Engineer: The surface this nanobody covers on UPF0102 protein BRLA_c033240, from Brevibacillus, is mainly a helical stretch near the N-terminus and a loop near the C-terminus.

Target sequence: MTDRRRLIGQIGESRACDYLESLGYSIIGRNVRLSQGEIDIIAMEQRTVVFVEVRSRIGKKGVTPRYGSPVESITPRKQQKLRQLALAYLQNHTQSYDSFRIDAIAVWIPPDLSLSGEGLEHYKCI

Starting nanobody: QVQLVESGGGLVQAGGSLRLSCAASGFTVSKREMHWYRQAPGKEREWVAAIIGSNGDTHYADSVKGRFTISRDNAKNTVYLQMNSLKPEDTAVYYCNVGGFYIAGYFKSYWGQGTQVTVSA

How do the two meet?

Analyst: The structures and binding outcomes here all come from computation, not measurement. Numbering runs sequentially along each chain, without an antibody scheme. The binder's CDR1 forms salt bridges with target R15 and D18, and CDR2 lies against target D3, R6, L7, Q10 and I11. CDR3 reaches from the helix to the loop around target L115, and framework residues touch both regions.

Engineer: Might the Y106F variant be expected to bind more poorly?

Analyst: No, predicted binding is similar. In CDR3, the binder's tyrosine rests on target G117, and phenylalanine touches both G117 and E118. The hydroxyl seems dispensable, and the starting design remains the running best.

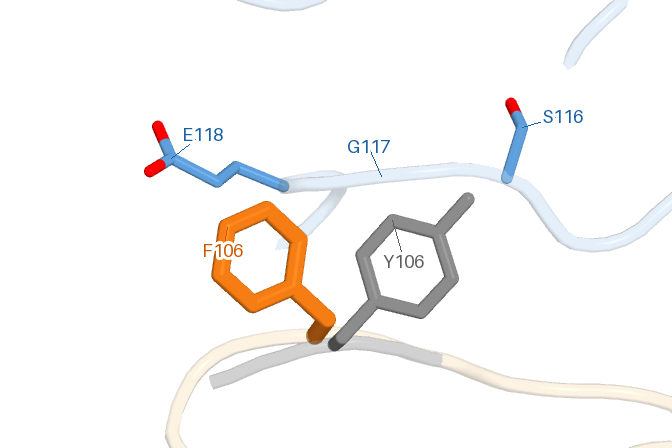
Y106F beside target S116, G117 and E118, with the old side chain gray, the new one orange and target residues blue. These views use one predicted model apiece and draw its polar contacts as dashes; the text goes by what most predictions agree on, which may be fewer bonds.

Engineer: What would you anticipate from Y106L?

Analyst: Essentially no predicted change. Leucine also lies against target G117 and E118, which suggests this loop contact needs no aromatic ring.

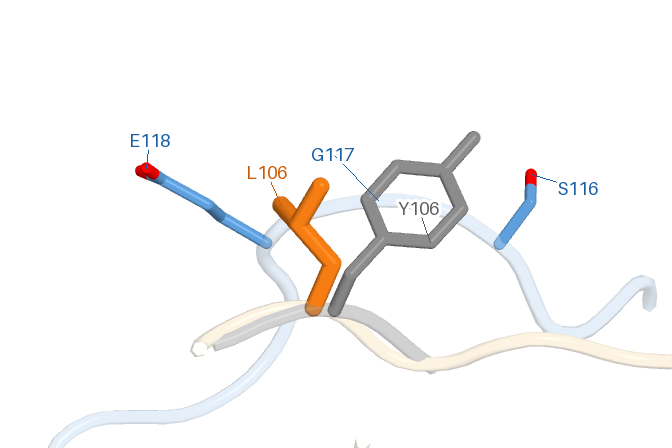
Y106L with target S116, G117 and E118.

Engineer: Is N55G tolerated without loss of affinity?

Analyst: Yes, computed affinity holds. The CDR2 asparagine only grazes target Q10, and glycine makes no lasting contact, so there is probably little to lose.

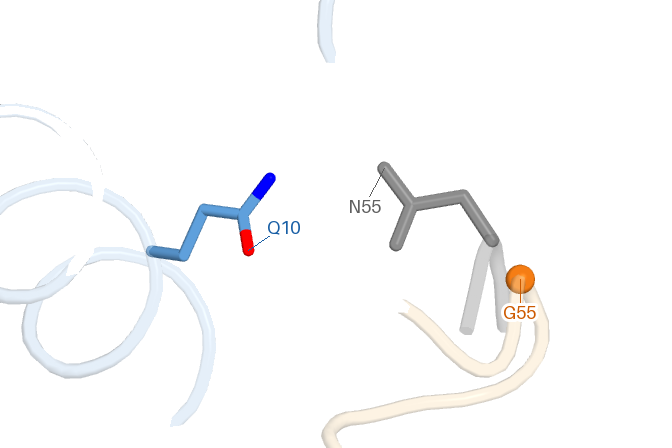
N55G near target Q10.

Engineer: With F107W, is binding tightened or loosened?

Analyst: Loosened, by the look of the prediction. The binder's F107, in CDR3, sits against target R15, L115 and L120, and its backbone hydrogen bonds to that of G117. Tryptophan keeps all this and adds target D18, Y19 and G119, but binder Y102 loses target S22. The larger ring may crowd its surroundings, so touching more residues need not help.

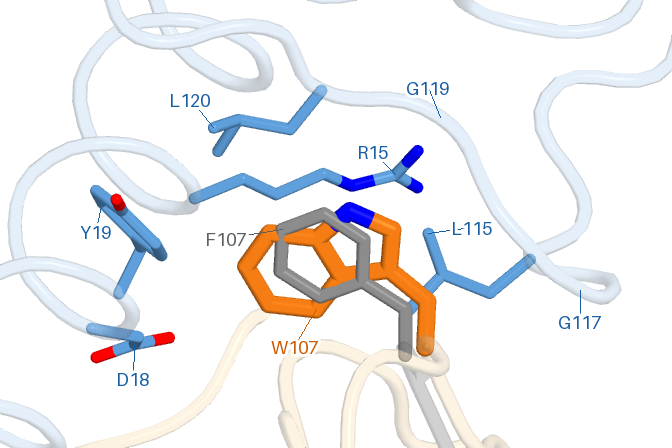
F107W among target R15, D18, Y19, L115, G117, G119 and L120.

Engineer: Does D57E improve affinity?

Analyst: No, modelled affinity is steady. The CDR2 aspartate packs against target Q10 and hydrogen bonds to it. The longer glutamate does the same and adds a salt bridge to target R6. An exposed charge pair competes with water, which may explain why it brings no clear gain.

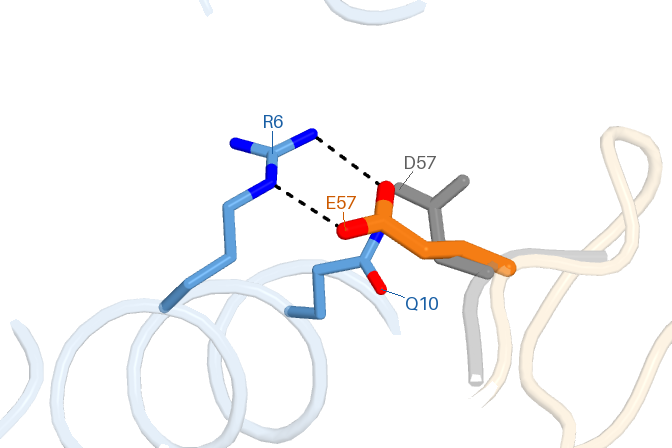
D57E with target R6 and Q10.

Engineer: Does Y106H lose or gain affinity relative to the running best?

Analyst: Neither, as predicted. Histidine keeps the contact with target G117 and adds E118, so a smaller polar ring appears to serve equally well.

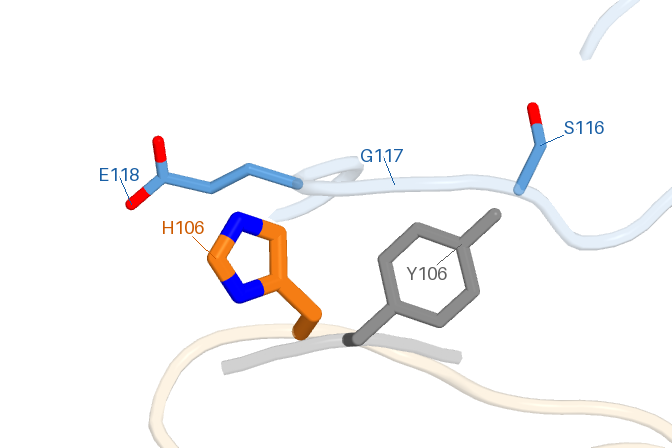
Y106H beside target S116, G117 and E118.

Engineer: Might K108R be expected to weaken binding?

Analyst: No, binding is expected to be similar. Lysine and arginine both merely brush target L115 from this CDR3 position, and the positive charge is preserved.

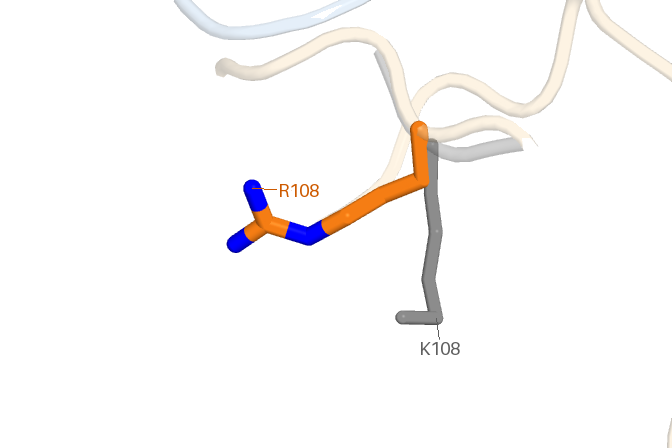
K108R, with no target residue close enough to be drawn.

Engineer: What outcome would you anticipate for H59K?

Analyst: A large predicted decline. The binder's H59, in CDR2, hydrogen bonds to target D3 and Q10 while lying against R6 and L7. With lysine, the complex has no reliable modelled arrangement, so its contacts are unknown. Plausibly, a flexible, positive side chain cannot replace the compact ring's hydrogen bonding and is unwelcome beside target R6.

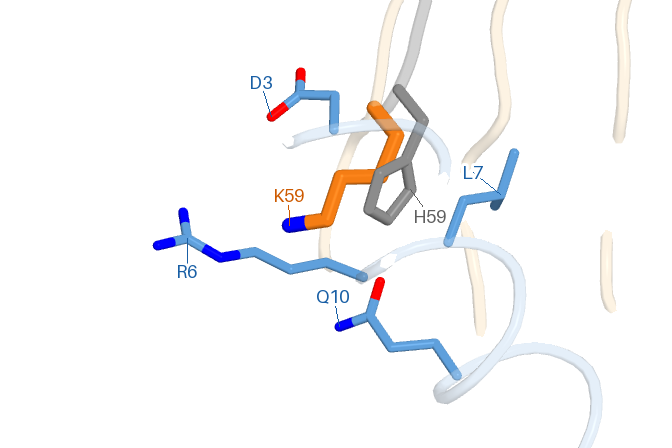
H59K with target D3, R6, L7 and Q10.

Engineer: Is Y102I tolerated without loss of affinity?

Analyst: No, predicted affinity falls. Isoleucine still touches target Y19 and S22, as this CDR3 tyrosine does, but the salt bridge from binder R32 to target D18 disappears. A branched side chain may support this patch less well than a flat ring.

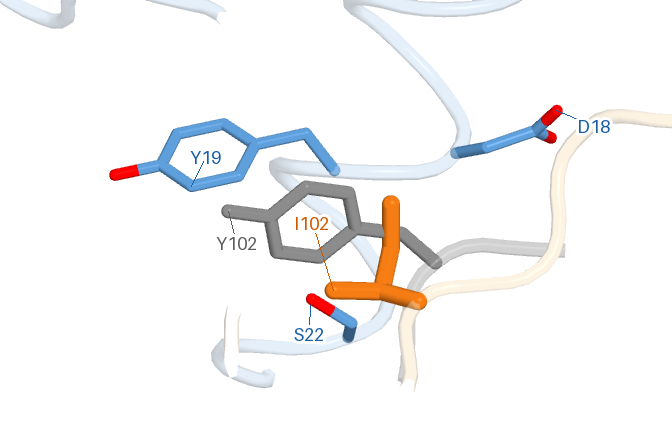
Y102I near target D18, Y19 and S22.

Engineer: Does F107I tighten or loosen binding?

Analyst: It loosens it, in the model. Isoleucine retains target L115 and the backbone bond to G117, and picks up G119, but gives up R15 and L120. Binder S109 also loses target L115. The shorter, branched side chain seems unable to span the gap from loop to helix.

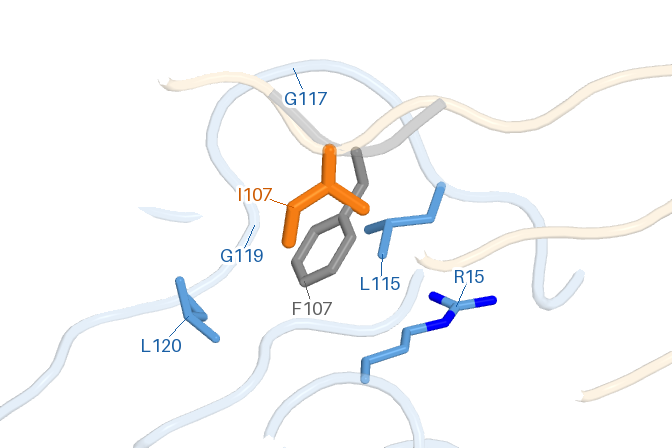
F107I among target R15, L115, G117, G119 and L120.

Engineer: Does S54W improve affinity?

Analyst: Yes, predicted affinity improves. The CDR2 serine has no consistent contact, whereas tryptophan reaches target R30 and N31. Its broad ring probably extends the interface, and such rings generally lie well against arginine and amide side chains. This candidate becomes the running best, so S54W is carried forward.

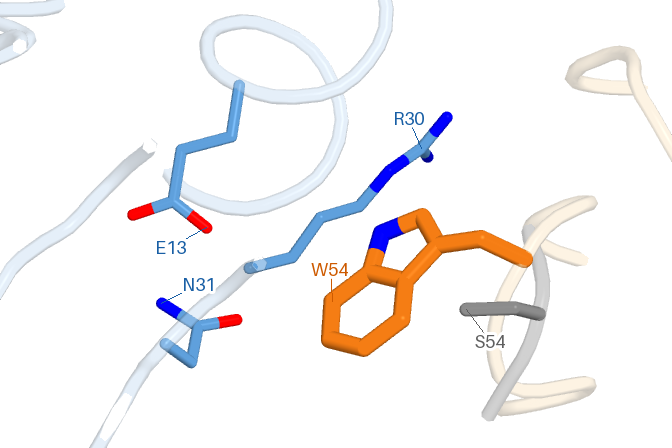
S54W near target E13, R30 and N31.

Engineer: Does F107M lose or gain affinity against that running best?

Analyst: Neither, by the computation. Methionine keeps target R15, L115 and the backbone bond to G117, but not L120. Binder Y102 gains target L120 and loses S22, while binder Y37 loses a hydrogen bond to the target's S114 backbone. Methionine may suffice because it reaches R15, unlike isoleucine, without tryptophan's bulk. F107 stays.

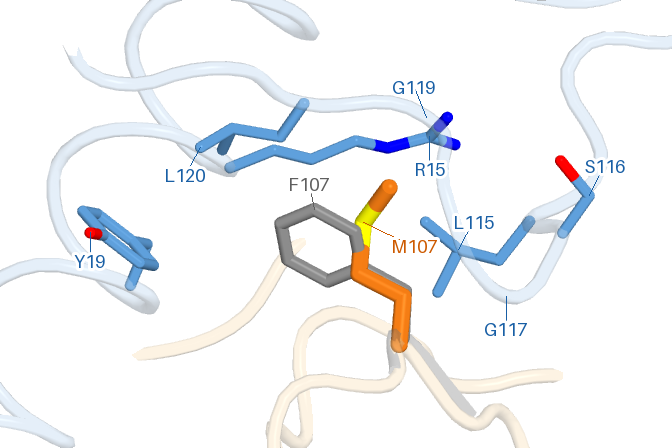
F107M with target R15, Y19, L115, G117 and L120.

Engineer: Might the Y106R variant be expected to bind more poorly?

Analyst: No, it should bind similarly, going by the prediction. In the running best, the tyrosine touches target G117 and E118. Arginine touches only G117 and forms no salt bridge with E118, so the nearby acid apparently offers no easy gain.

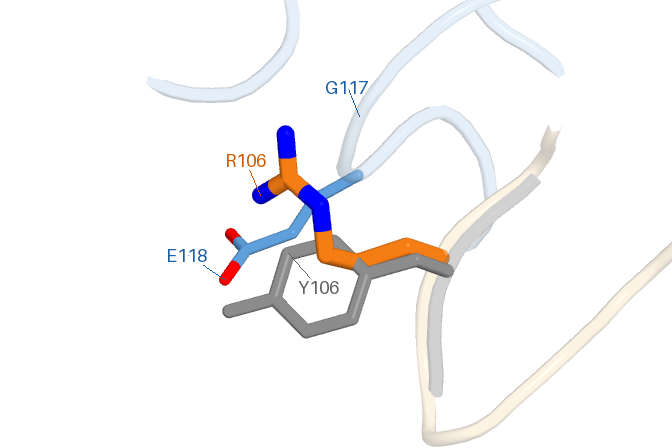
Y106R beside target G117 and E118.

Engineer: What would you anticipate from E33D?

Analyst: A predicted improvement. The CDR1 glutamate lies against target I11 and R15, forming a salt bridge with R15. Aspartate trades these for a hydrogen bond to target S14, and binder K65 loses its salt bridge to target D3. The shorter acid may fit the helix more comfortably, though the contacts alone don't explain the gain. The running best now carries S54W+E33D.

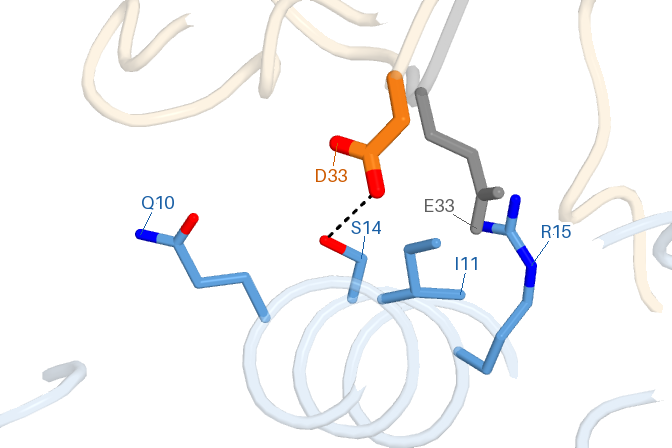
E33D with target Q10, I11, S14 and R15.

Engineer: Is F101Y tolerated without loss of affinity?

Analyst: Yes, modelled affinity is unchanged. Neither ring at this CDR3 position stays in touch with the target. The salt bridge between binder K65 and target D3 returns without evident benefit, suggesting that it matters little.

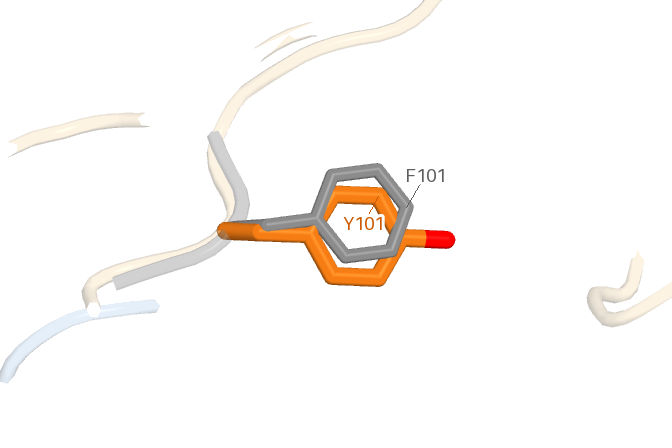
F101Y, with no target residue near enough to be drawn.

Engineer: With Y102F, is binding tightened or loosened?

Analyst: Seemingly neither, in the prediction. Phenylalanine lies against target Y19 and S22 just as tyrosine does. Given the decline with isoleucine, the ring appears to matter more than its hydroxyl.

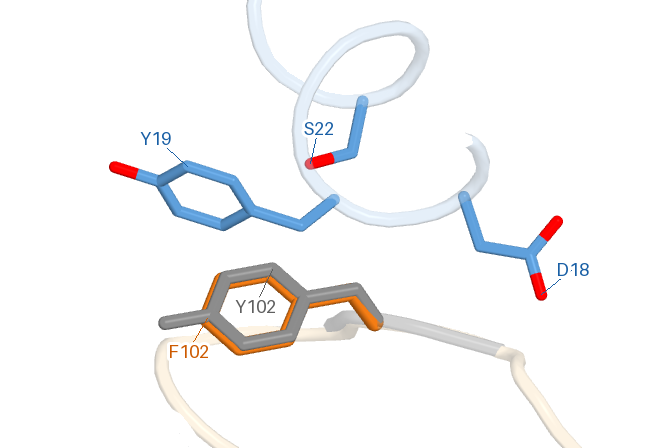
Y102F near target D18, Y19 and S22.

Engineer: Does G99A improve affinity?

Analyst: No, expected affinity is steady. The CDR3 glycine scarcely meets target R15 and D18. Alanine's methyl group touches target L115, and binder Y37 gains a hydrogen bond to the target's L113 backbone, but these additions seem too modest to count. The mutation is not kept.

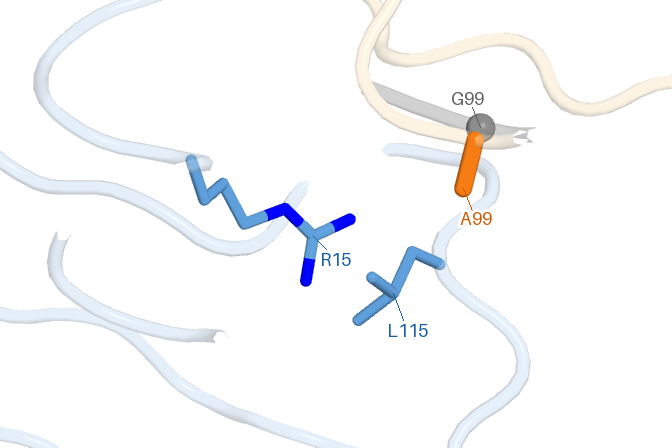
G99A with target R15 and L115.

Engineer: Which design is best overall?

Analyst: The one with S54W+E33D. It is predicted to bind far better than the starting design, and its interface is modelled with confidence.

Final nanobody: QVQLVESGGGLVQAGGSLRLSCAASGFTVSKRDMHWYRQAPGKEREWVAAIIGWNGDTHYADSVKGRFTISRDNAKNTVYLQMNSLKPEDTAVYYCNVGGFYIAGYFKSYWGQGTQVTVSA

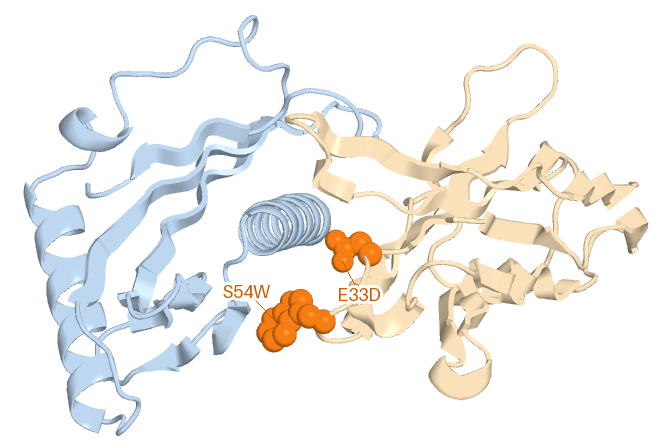
The whole final complex, with the target pale blue, the binder pale orange and the side chains that differ from the start as orange spheres.

Engineer: What does this target want from a binder?

Analyst: The predictions favor tryptophan at binder position 54, against target R30 and N31, and a short acid at 33, hydrogen bonding to target S14. They favor keeping histidine at 59 for target D3 and Q10, an aromatic ring at 102 over target Y19 and S22, and phenylalanine or methionine at 107, bridging target R15 and L115. Either acid serves at 57, beside target R6 and Q10.

The final model also has binder R32 paired with target D18, W47 against target L7 and L113, and Y37 bonded to the target's D112 backbone, though none of these binder positions is varied. Position 106 accepts diverse side chains, and the mutations at 55, 99, 101 and 108 make little predicted difference.

The predictions argue against lysine at 59 above all, then isoleucine at 102 or 107 and tryptophan at 107. They seem to favor side chains that fit their patch of the target over those that merely add a contact or a salt bridge.